The binder, an antibody Fv, covers a patch near the C-terminal end of an anti-sigma factor antagonist from Chloroflexota, where helices and adjoining loops display a mix of acidic and hydrophobic side chains. All structures here are computed rather than measured, as is every verdict on whether a swap strengthens, weakens or maintains binding.

Target: MAESIVNIEVEDLKRVELVKVNGRIDSSNAAEFDNVLKEVVGRKHNVVLEMSGVDYISSAGLRAMIALLRECKKHKGNVRLANPSERVVEVLALAGLDSLFDVYDSEAAAVGSF

Starting design: VH: QVQLQESGPGLVKPSETLSLTCTVSGFSSSAYLDHWVRQAPGKGLEWLGVIFRSGNAKYNTPFTSRLTISVDTSKNQFSLKLSSVTAADTAVYYCARTFGNAFVHWGQGTLVTVSS VL: EIVLTQSPDFQSVTPKEKVTITCRASQSVLTVLHWYQQKPDQSPKLLIKHASTLQSGIPSRFSGSGSGTDFTLTINSLEAEDAATYYCQQNFFGIRTFGQGTKLEIK

In silico complex, binder last:
Amino acid sequence: MAESIVNIEVEDLKRVELVKVNGRIDSSNAAEFDNVLKEVVGRKHNVVLEMSGVDYISSAGLRAMIALLRECKKHKGNVRLANPSERVVEVLALAGLDSLFDVYDSEAAAVGSF
Amino acid sequence: QVQLQESGPGLVKPSETLSLTCTVSGFSSSAYLDHWVRQAPGKGLEWLGVIFRSGNAKYNTPFTSRLTISVDTSKNQFSLKLSSVTAADTAVYYCARTFGNAFVHWGQGTLVTVSS
Amino acid sequence: EIVLTQSPDFQSVTPKEKVTITCRASQSVLTVLHWYQQKPDQSPKLLIKHASTLQSGIPSRFSGSGSGTDFTLTINSLEAEDAATYYCQQNFFGIRTFGQGTKLEIK
């Protein structure tokens, strides 16, 4: 399998899916990122994205996050962001999408919010 | 504890440039965004714009031609310049900080009067 | 631009009574609506974020509800220190707007 510039780790917790993302989400791996999120939302509708290690996210990556949120909301769940980097925060705010996601400054706080 | 403090002249003449600085101290988080908000005497709150640590900014639509917000990360400061002021720009100016998307920290505010 | 319209503009209130303030958005903001309290000559203070989440340190007599276009701030047992002006605020699509404010005074 090809080496990815993104690393995605998933923990299936009692009430929450915790997704830890590191690296860059660009056009070359956005479909892989989206597929992981689709698998995650198939198990639970309460999702934490831990993004402290994400230093870039493309428009396709943003669309994958929005698709995840939409599916979670359909089933009365939600998506929480833990530790988003300055770059992720700026990209969301410039796109007018920062209002869609609750942000937490620790993984534990985001998981505990469910 | 995050603290924000506005500084700058309290009186500005019409047609000149209003210039303010906000000094930020205390804990920092990548999720904080820094903003300017103003309040005309007896009126409500009006958002002016947001500044990112990259130096990019986003402005409320009526101000896009007159407003510049900038940041000096080495000094933990961000600033506002509003050109071509009139009496309508008389207000208390607040610097404020959002976490996620709600305003969690506010400066004390500084009154700027636009008058001859 | 999303316009937020608060009701009432002004209310004279009696201590220990329940007070309800409404905020209506000109289009849906989902749950992205926040409430602030501003006392005379002071900065605003965050009370409620995301329609219904009580900010840390805010008394439990404050609560919020609503989604879409219609939102409510409730003070279940008013205290004298709650005399202030209350603002709703949204930032859907990245542009922040505030309601015009609701002033509460003690009878």
């Amino acid at each position: 399998m090809a080496e990815s510039i993104v690393n995605i780790e998933v923990e299936d917790l009692k009430r929450v899916e915790l997704v830890k993302v590191n690296g860059r989400i660009d056009s070359s791996n956005a479909a892989e990122f989206d597929n992981v999120l689709k698998e995650v939302v198939g198990r639970k509708h309460n999702v934490v994205l831990e993004m402290s290690g994400v230093d870039y996210i493309s428009s396709a990556g943003l669309r994958a996050m929005i698709a995840l949120l939409r599916e979670c909301k359909k089933h009365k769940g939600n998506v929480r962001l833990a530790n988003p980097s300055e770059r992720v925060v700026e990209v969301l705010a410039l796109a007018g999408l920062d209002s869609l996601f609750d942000v937490y400054d620790s993984e534990a706080a985001a998981v505990g919010s469910f | 504890q995050v603290q924000l403090q506005e500084s700058g002249p309290g009186l500005v003449k019409p047609s000149e440039t209003l210039s303010l600085t906000c000094t930020v101290s205390g804990f920092s988080s990548s999720a904080y965004l820094d903003h300017w908000v103003r309040q005309a005497p007896g009126k409500g709150l009006e958002w002016l714009g947001v500044i990112f640590r990259s130096g990019n900014a986003k402005y409320n639509t009526p101000f896009t031609s007159r407003l510049t917000i900038s940041v000096d990360t080495s000094k933990n400061q961000f600033s506002l310049k509003l050109s071509s002021v009139t009496a309508a720009d008389t207000a208390v100016y607040y610097c404020a900080r959002t976490f996620g998307n709600a305003f969690v920290h506010w400066g004390q505010g500084t009154l700027v009067t636009v008058s001859s | 631009e999303i316009v937020l319209t608060q009701s009432p503009d002004f209310q004279s209130v009696t201590p220990k009574e329940k007070v309800t303030i409404t905020c209506r958005a000109s289009q849906s903001v989902l749950t992205v609506l926040h409430w602030y309290q501003q006392k005379p000559d002071q900065s605003p203070k965050l009370l409620i974020k995301h329609a219904s989440t009580l900010q840390s340190g805010i008394p439990s007599r404050f609560s919020g509800s609503g989604s879409g276009t219609d939102f409510t701030l409730t003070i279940n047992s008013l205290e004298a220190e709650d005399a202030a002006t209350y603002y709703c605020q949204q930032n859907f699509f990245g542009i922040r707007t505030f309601g015009q404010g609701t002033k509460l005074e003690i009878k």

Numbering is sequential along each chain. Binder residues are marked VH or VL, and unmarked residues belong to the target.

## Variant 1: VH S28T/Y32N

With VH S28T/Y32N, the design ranks far higher than the start. Neither CDR-H1 position holds a steady contact with the target before or after, so contacts don't explain the gain. An effect on loop shape is possible, and either swap could be responsible. Both carry forward.

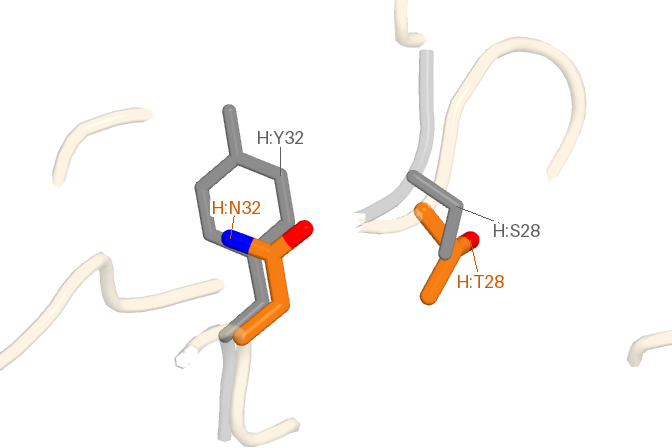
VH S28T/Y32N, with no target residue near enough to draw; close-ups show old side chains in gray, new ones in orange and target residues in blue. Throughout, dashed lines are the polar contacts of just the one model drawn; the text counts only contacts that most of the models share.

## Variant 2: VH A31P, VL N91T

The predicted effect of VH A31P with VL N91T is strongly negative. In the best design so far, VH Ala31 in CDR-H1 grazes Pro84, Val89 and Val103, while VL Asn91 in CDR-L3 brushes Asp98 and Ser99. The variant cannot be placed reliably on the target. Proline may distort CDR-H1, but its effect can't be separated from the threonine's.

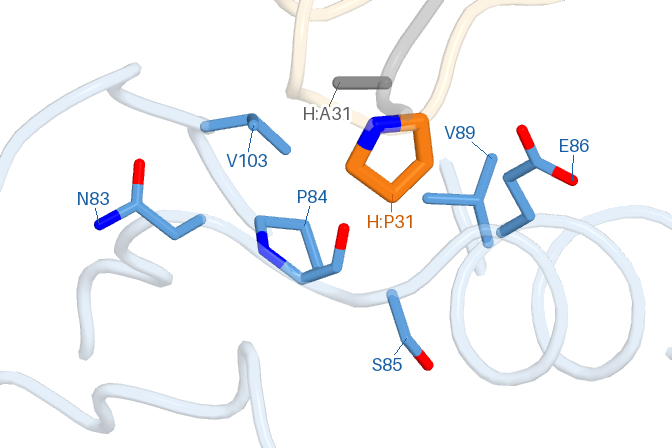
VH A31P laid onto the earlier design's pose, near Pro84, Val89 and Val103.

## Variant 3: VH F99M/G100K

VH F99M/G100K, in CDR-H3, is expected to hurt badly. VH Phe99 lies against Val103, Tyr104 and Asp105, and VH Gly100 just reaches Val103. After the swaps the Fv sits differently: methionine finds no lasting contact, and lysine only skims Asp98 and Ser99. Losing the flat ring or crowding the glycine's place could each unseat the loop.

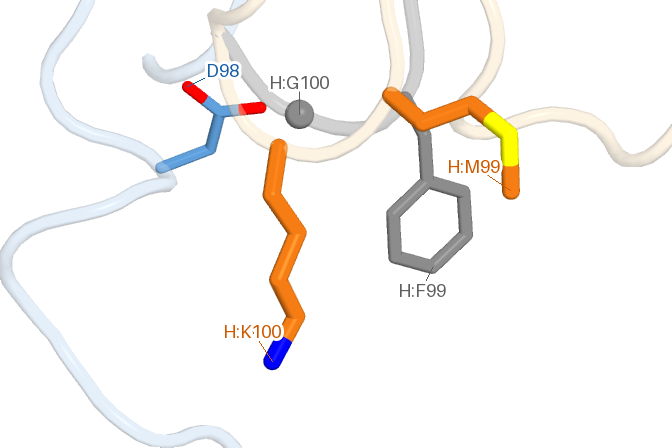
VH F99M/G100K near Asp98, with the old binder laid onto the new pose.

## Variant 4: VH S54N/N101K

By the model, VH S54N/N101K is much less likely to bind. VH Ser54 in CDR-H2 hydrogen-bonds to Glu90, and VH Asn101 in CDR-H3 lightly touches Asp98, Ser99 and Phe101. No dependable structure emerges for the new complex. Lysine looks attractive beside an aspartate, but both replacements are larger and may not fit.

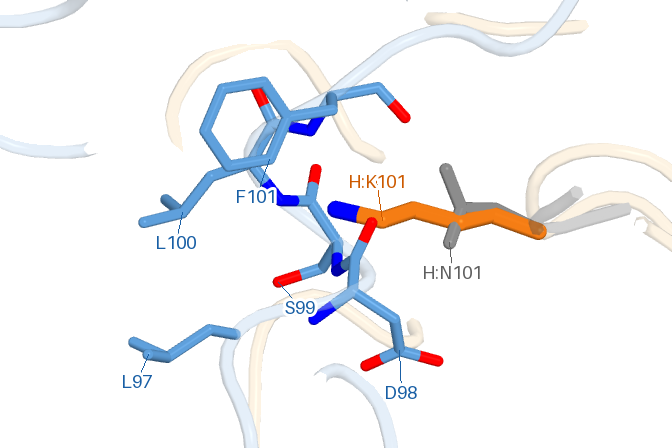
VH N101K laid onto the earlier design's pose, near Asp98, Ser99 and Phe101.

## Variant 5: VH S30T/F99V

VH S30T/F99V ranks far lower than the best design so far. VH Ser30 in CDR-H1 hydrogen-bonds to the Pro84 backbone and rests against Ser85 and Glu86. The variant's placement is uncertain, leaving only chemistry to go on: threonine keeps a hydroxyl but adds a branch, and valine is probably too short to cover Val103 through Asp105 as phenylalanine does.

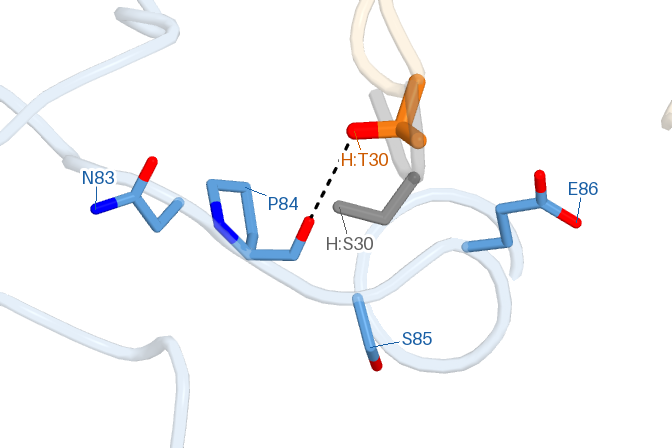
VH S30T beside Pro84, Ser85 and Glu86.

## Variant 6: VH S30K, VL V32Y

Pairing VH S30K with VL V32Y has a large negative predicted effect. Two compact residues become bulky: VH Ser30 by the Pro84 loop, and VL Val32 in CDR-L1, which sits against Ser99. Crowding at either site is plausible, though the modelled complex is too uncertain to show it.

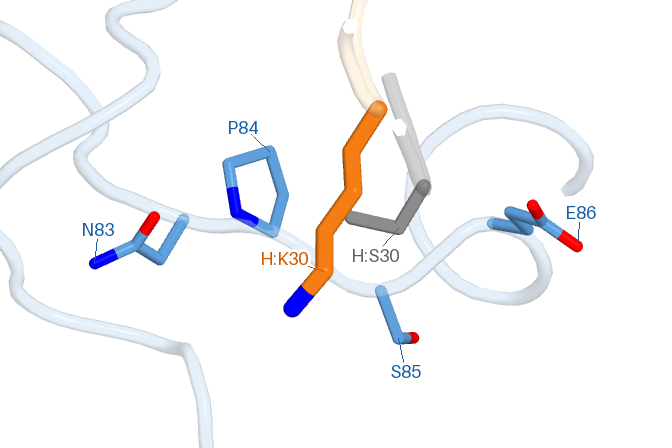
VH S30K beside Pro84, Ser85 and Glu86.

## Variant 7: VH S30N/A102S

VH S30N/A102S is expected to help, and becomes the best design so far. VH Asn30 still lies against Ser85 and Glu86 but lacks serine's hydrogen bond to Pro84. VH Arg53 also loses its packing against Glu86, though their salt bridge remains. VH position 102, in CDR-H3, has no stable target contact as either residue. These changes leave the improvement unexplained.

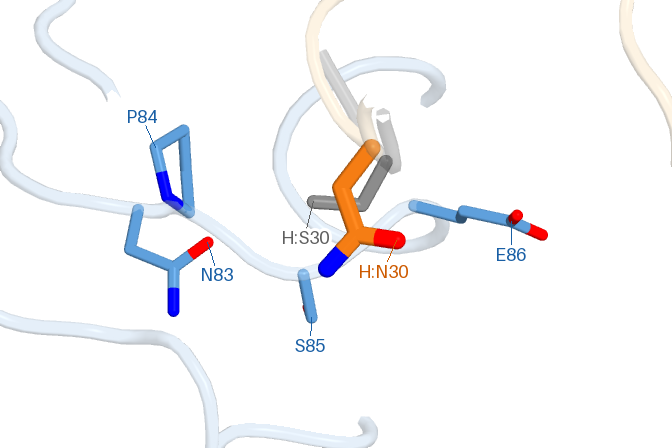
VH S30N beside Pro84, Ser85 and Glu86.

## Variant 8: VH N30D, VL V32I

VH N30D plus VL V32I ranks far lower. The old residues rest against Ser85 and Glu86 on the VH side and Ser99 on the VL side, and the new ones can't be located with confidence. Aspartate has nearly asparagine's shape, but its charge may repel Glu86. Isoleucine's extra carbon could also contribute.

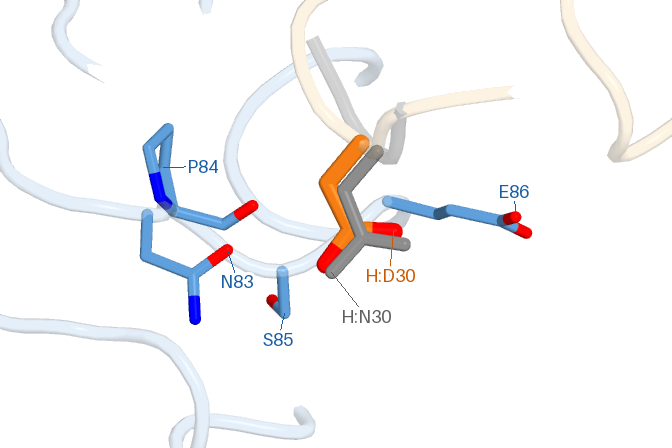
VH N30D laid onto the earlier design's pose, near Ser85 and Glu86.

## Variant 9: VH N101T, VL V32T

With VH N101T and VL V32T, the Fv is more likely to bind, by the model, and both swaps are kept. VH Thr101 settles against Asp98, which asparagine only brushed. VL Thr32 preserves valine's shape and its contact with Ser99, and adds a hydrogen bond to that residue's backbone.

Nearby, VL Asn91 gains hydrogen bonds to Asp98 and Ser99, while VH Lys58 loses one to the Ala93 backbone. The likely benefit is a better polar network around Asp98 and Ser99, though neither swap can take sole credit.

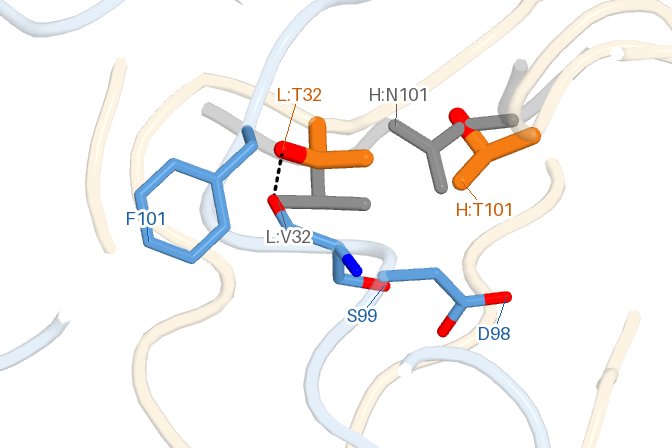
VH N101T and VL V32T with Asp98, Ser99 and Phe101.

## Variant 10: VH F99R, VL N91T

The predicted effect of VH F99R with VL N91T is sharply negative. Arginine makes no steady contact, even though the ring it replaces touched acidic Asp105. VL Thr91 keeps the bond from its own backbone to Ser99 but lacks asparagine's side-chain bonds, and VL Thr32 and VL Phe92 lose their hydrogen bonds to Ser99. New packing elsewhere, including VH Ala31 on Val103 and VL Phe93 on Gly96, apparently doesn't compensate.

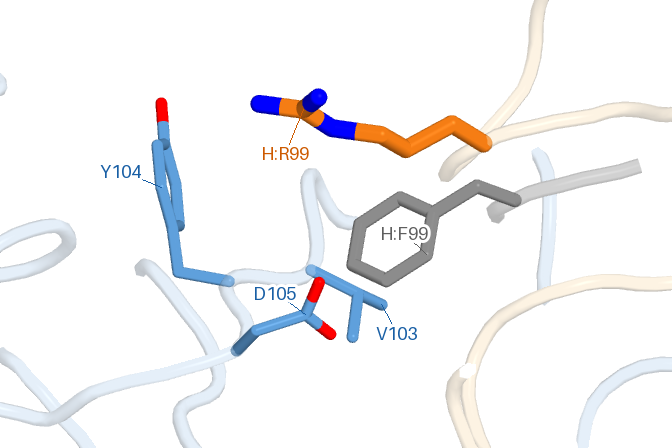
VH F99R with Val103, Tyr104 and Asp105.

## Variant 11: VH S54G, VL R96K

Combining VH S54G and VL R96K is expected to hurt a great deal. Glycine gives up the serine's hydrogen bond to Glu90. In CDR-L3, VL Arg96 forms a salt bridge with Asp98, which lysine hardly reaches. Charge alone seems insufficient for that contact, perhaps because it needs arginine's longer, forked side chain. Either loss could drive the drop.

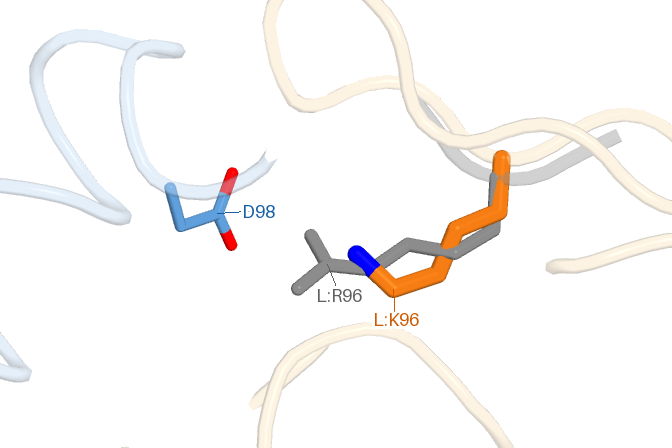
VL R96K beside Asp98.

## Variant 12: VH S29N/R53Y

VH S29N/R53Y ranks far lower. VH position 29, in CDR-H1, only grazes Asp105 with either side chain. In CDR-H2, tyrosine leans on Glu86 but cannot replace the salt bridge made by VH Arg53. Across the interface, VL Asn91 and VL Phe92 lose hydrogen bonds to Ser99, so the cost may extend beyond the missing charge pair.

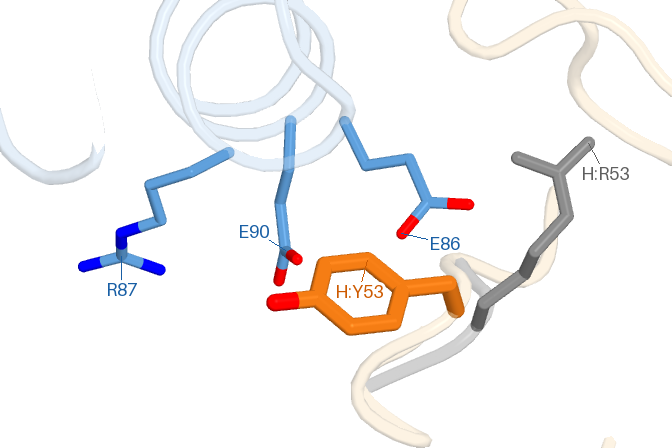
VH R53Y with Glu86, Arg87 and Glu90.

## Variant 13: VH F99L, VL N91R

VH F99L together with VL N91R is less likely to bind, by the model. Leucine holds on to Val103 and Asp105 but lets go of Tyr104. VL Arg91 forms a salt bridge with Asp98 and a hydrogen bond to the Ala93 backbone, while it and VL Phe92 no longer bond to Ser99. The retained packing and new charge pair may explain why this drop is milder than the earlier ones.

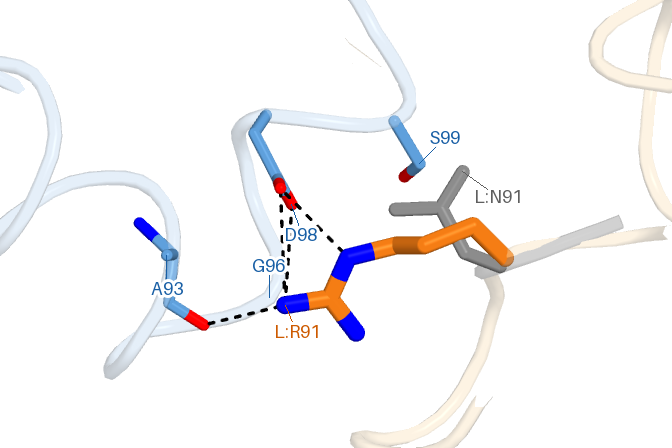
VL N91R with Ala93, Asp98 and Ser99.

## Variant 14: VH R53Y/G100E

For VH R53Y/G100E, the predicted effect is heavily negative. The swaps remove the arginine that pairs with Glu86 and put an acid where glycine sat close to Val103. There is no trustworthy pose to inspect, but a more negative binder should suit this acidic patch poorly, and glutamate may also lack room.

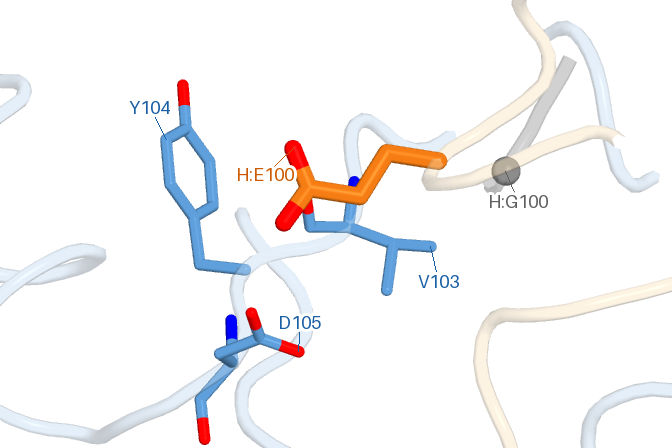
VH G100E laid onto the earlier design's pose, near Val103, Tyr104 and Asp105.

## Variant 15: VH R53D/G100R

VH R53D/G100R ranks far lower than the best design so far. Its binding geometry is unresolved, but aspartate would face Glu86 with a like charge. Lysine, glutamate and arginine at VH position 100 have now all appeared in much poorer variants, which suggests a need for glycine's small size or flexibility. Each, however, came with a second swap that removed a contact.

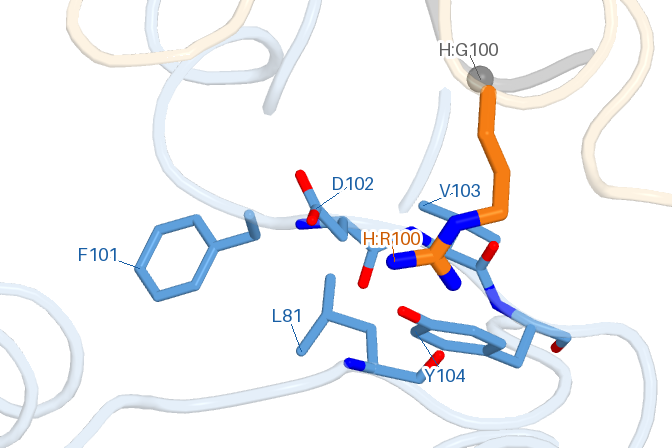
VH G100R laid onto the earlier design's pose, near Phe101, Asp102 and Val103.

## Variant 16: VH F99M, VL T32Y

VH F99M with VL T32Y is expected to hurt severely. Methionine retains only Val103 among the ring's partners. VL Tyr32 lies against Ser99 and Leu100 and bonds to the Leu100 backbone, but VL Asn91 loses its side-chain bonds to Asp98 and Ser99, and VL Phe92 its bond to Ser99. Although neighbouring residues gain some packing, it seems a poor trade for the ring and the polar network.

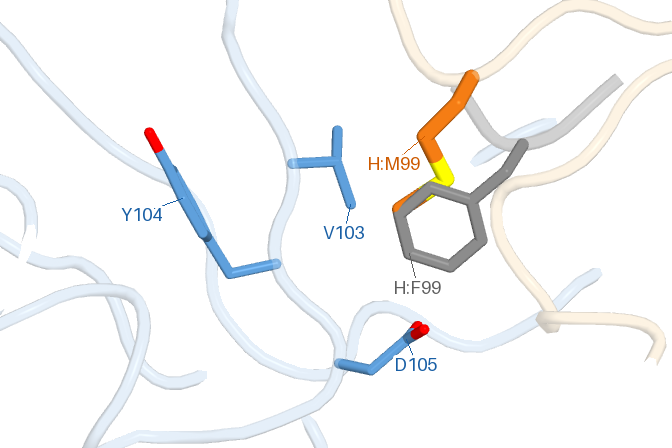
VH F99M with Val103, Tyr104 and Asp105.

## The resulting design

Variant 9 is the best overall. It carries VH S28T/S30N/Y32N/N101T/A102S and VL V32T, ranks far higher than the start, and has a confidently predicted interface.

Final design: VH: QVQLQESGPGLVKPSETLSLTCTVSGFTSNANLDHWVRQAPGKGLEWLGVIFRSGNAKYNTPFTSRLTISVDTSKNQFSLKLSSVTAADTAVYYCARTFGTSFVHWGQGTLVTVSS VL: EIVLTQSPDFQSVTPKEKVTITCRASQSVLTTLHWYQQKPDQSPKLLIKHASTLQSGIPSRFSGSGSGTDFTLTINSLEAEDAATYYCQQNFFGIRTFGQGTKLEIK

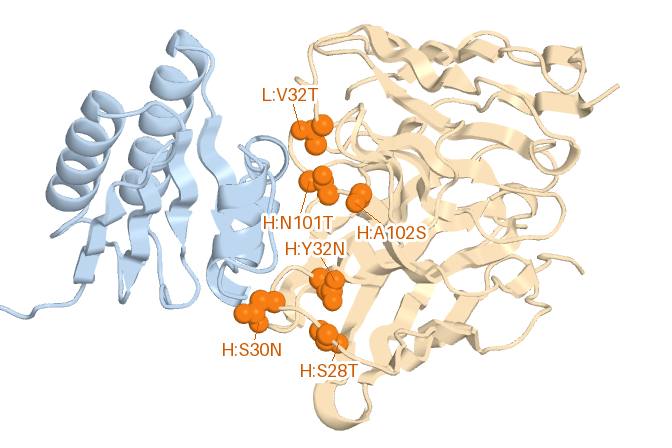
The final complex, with the target in pale blue, the binder in pale orange and side chains that differ from the start as orange spheres.

## What this target wants

Every variant changes two positions, so preferences at single sites are inferences. Along the helix bearing Glu86 and Glu90, the predictions favor a positive partner for the first, VH Arg53, and hydrogen-bond donors for the second, VH Ser54 and VH Asn56. Neutral, polar VH Asn30 fits beside Ser85 and Glu86. VH Leu33 and VH Phe52 cover hydrophobic Val89, Ala93 and Leu94, although neither is varied here.

Around Asp98 and Ser99, they favor the VL Arg96 salt bridge flanked by compact polar residues: VH Thr101, VL Thr32 and VL Asn91. VL Phe92 on Leu100 and VL His50 at Asp102, both also unvaried, extend that patch. Over Val103 to Asp105, the preferred arrangement is the aromatic ring of VH Phe99 followed by VH Gly100.

The predictions argue against charged residues at VH positions 30 and 100, larger side chains at VL position 32, and replacing VH Phe99 or either salt-bridging arginine. They also disfavor new contacts that come at the expense of the hydrogen bonds to Ser99.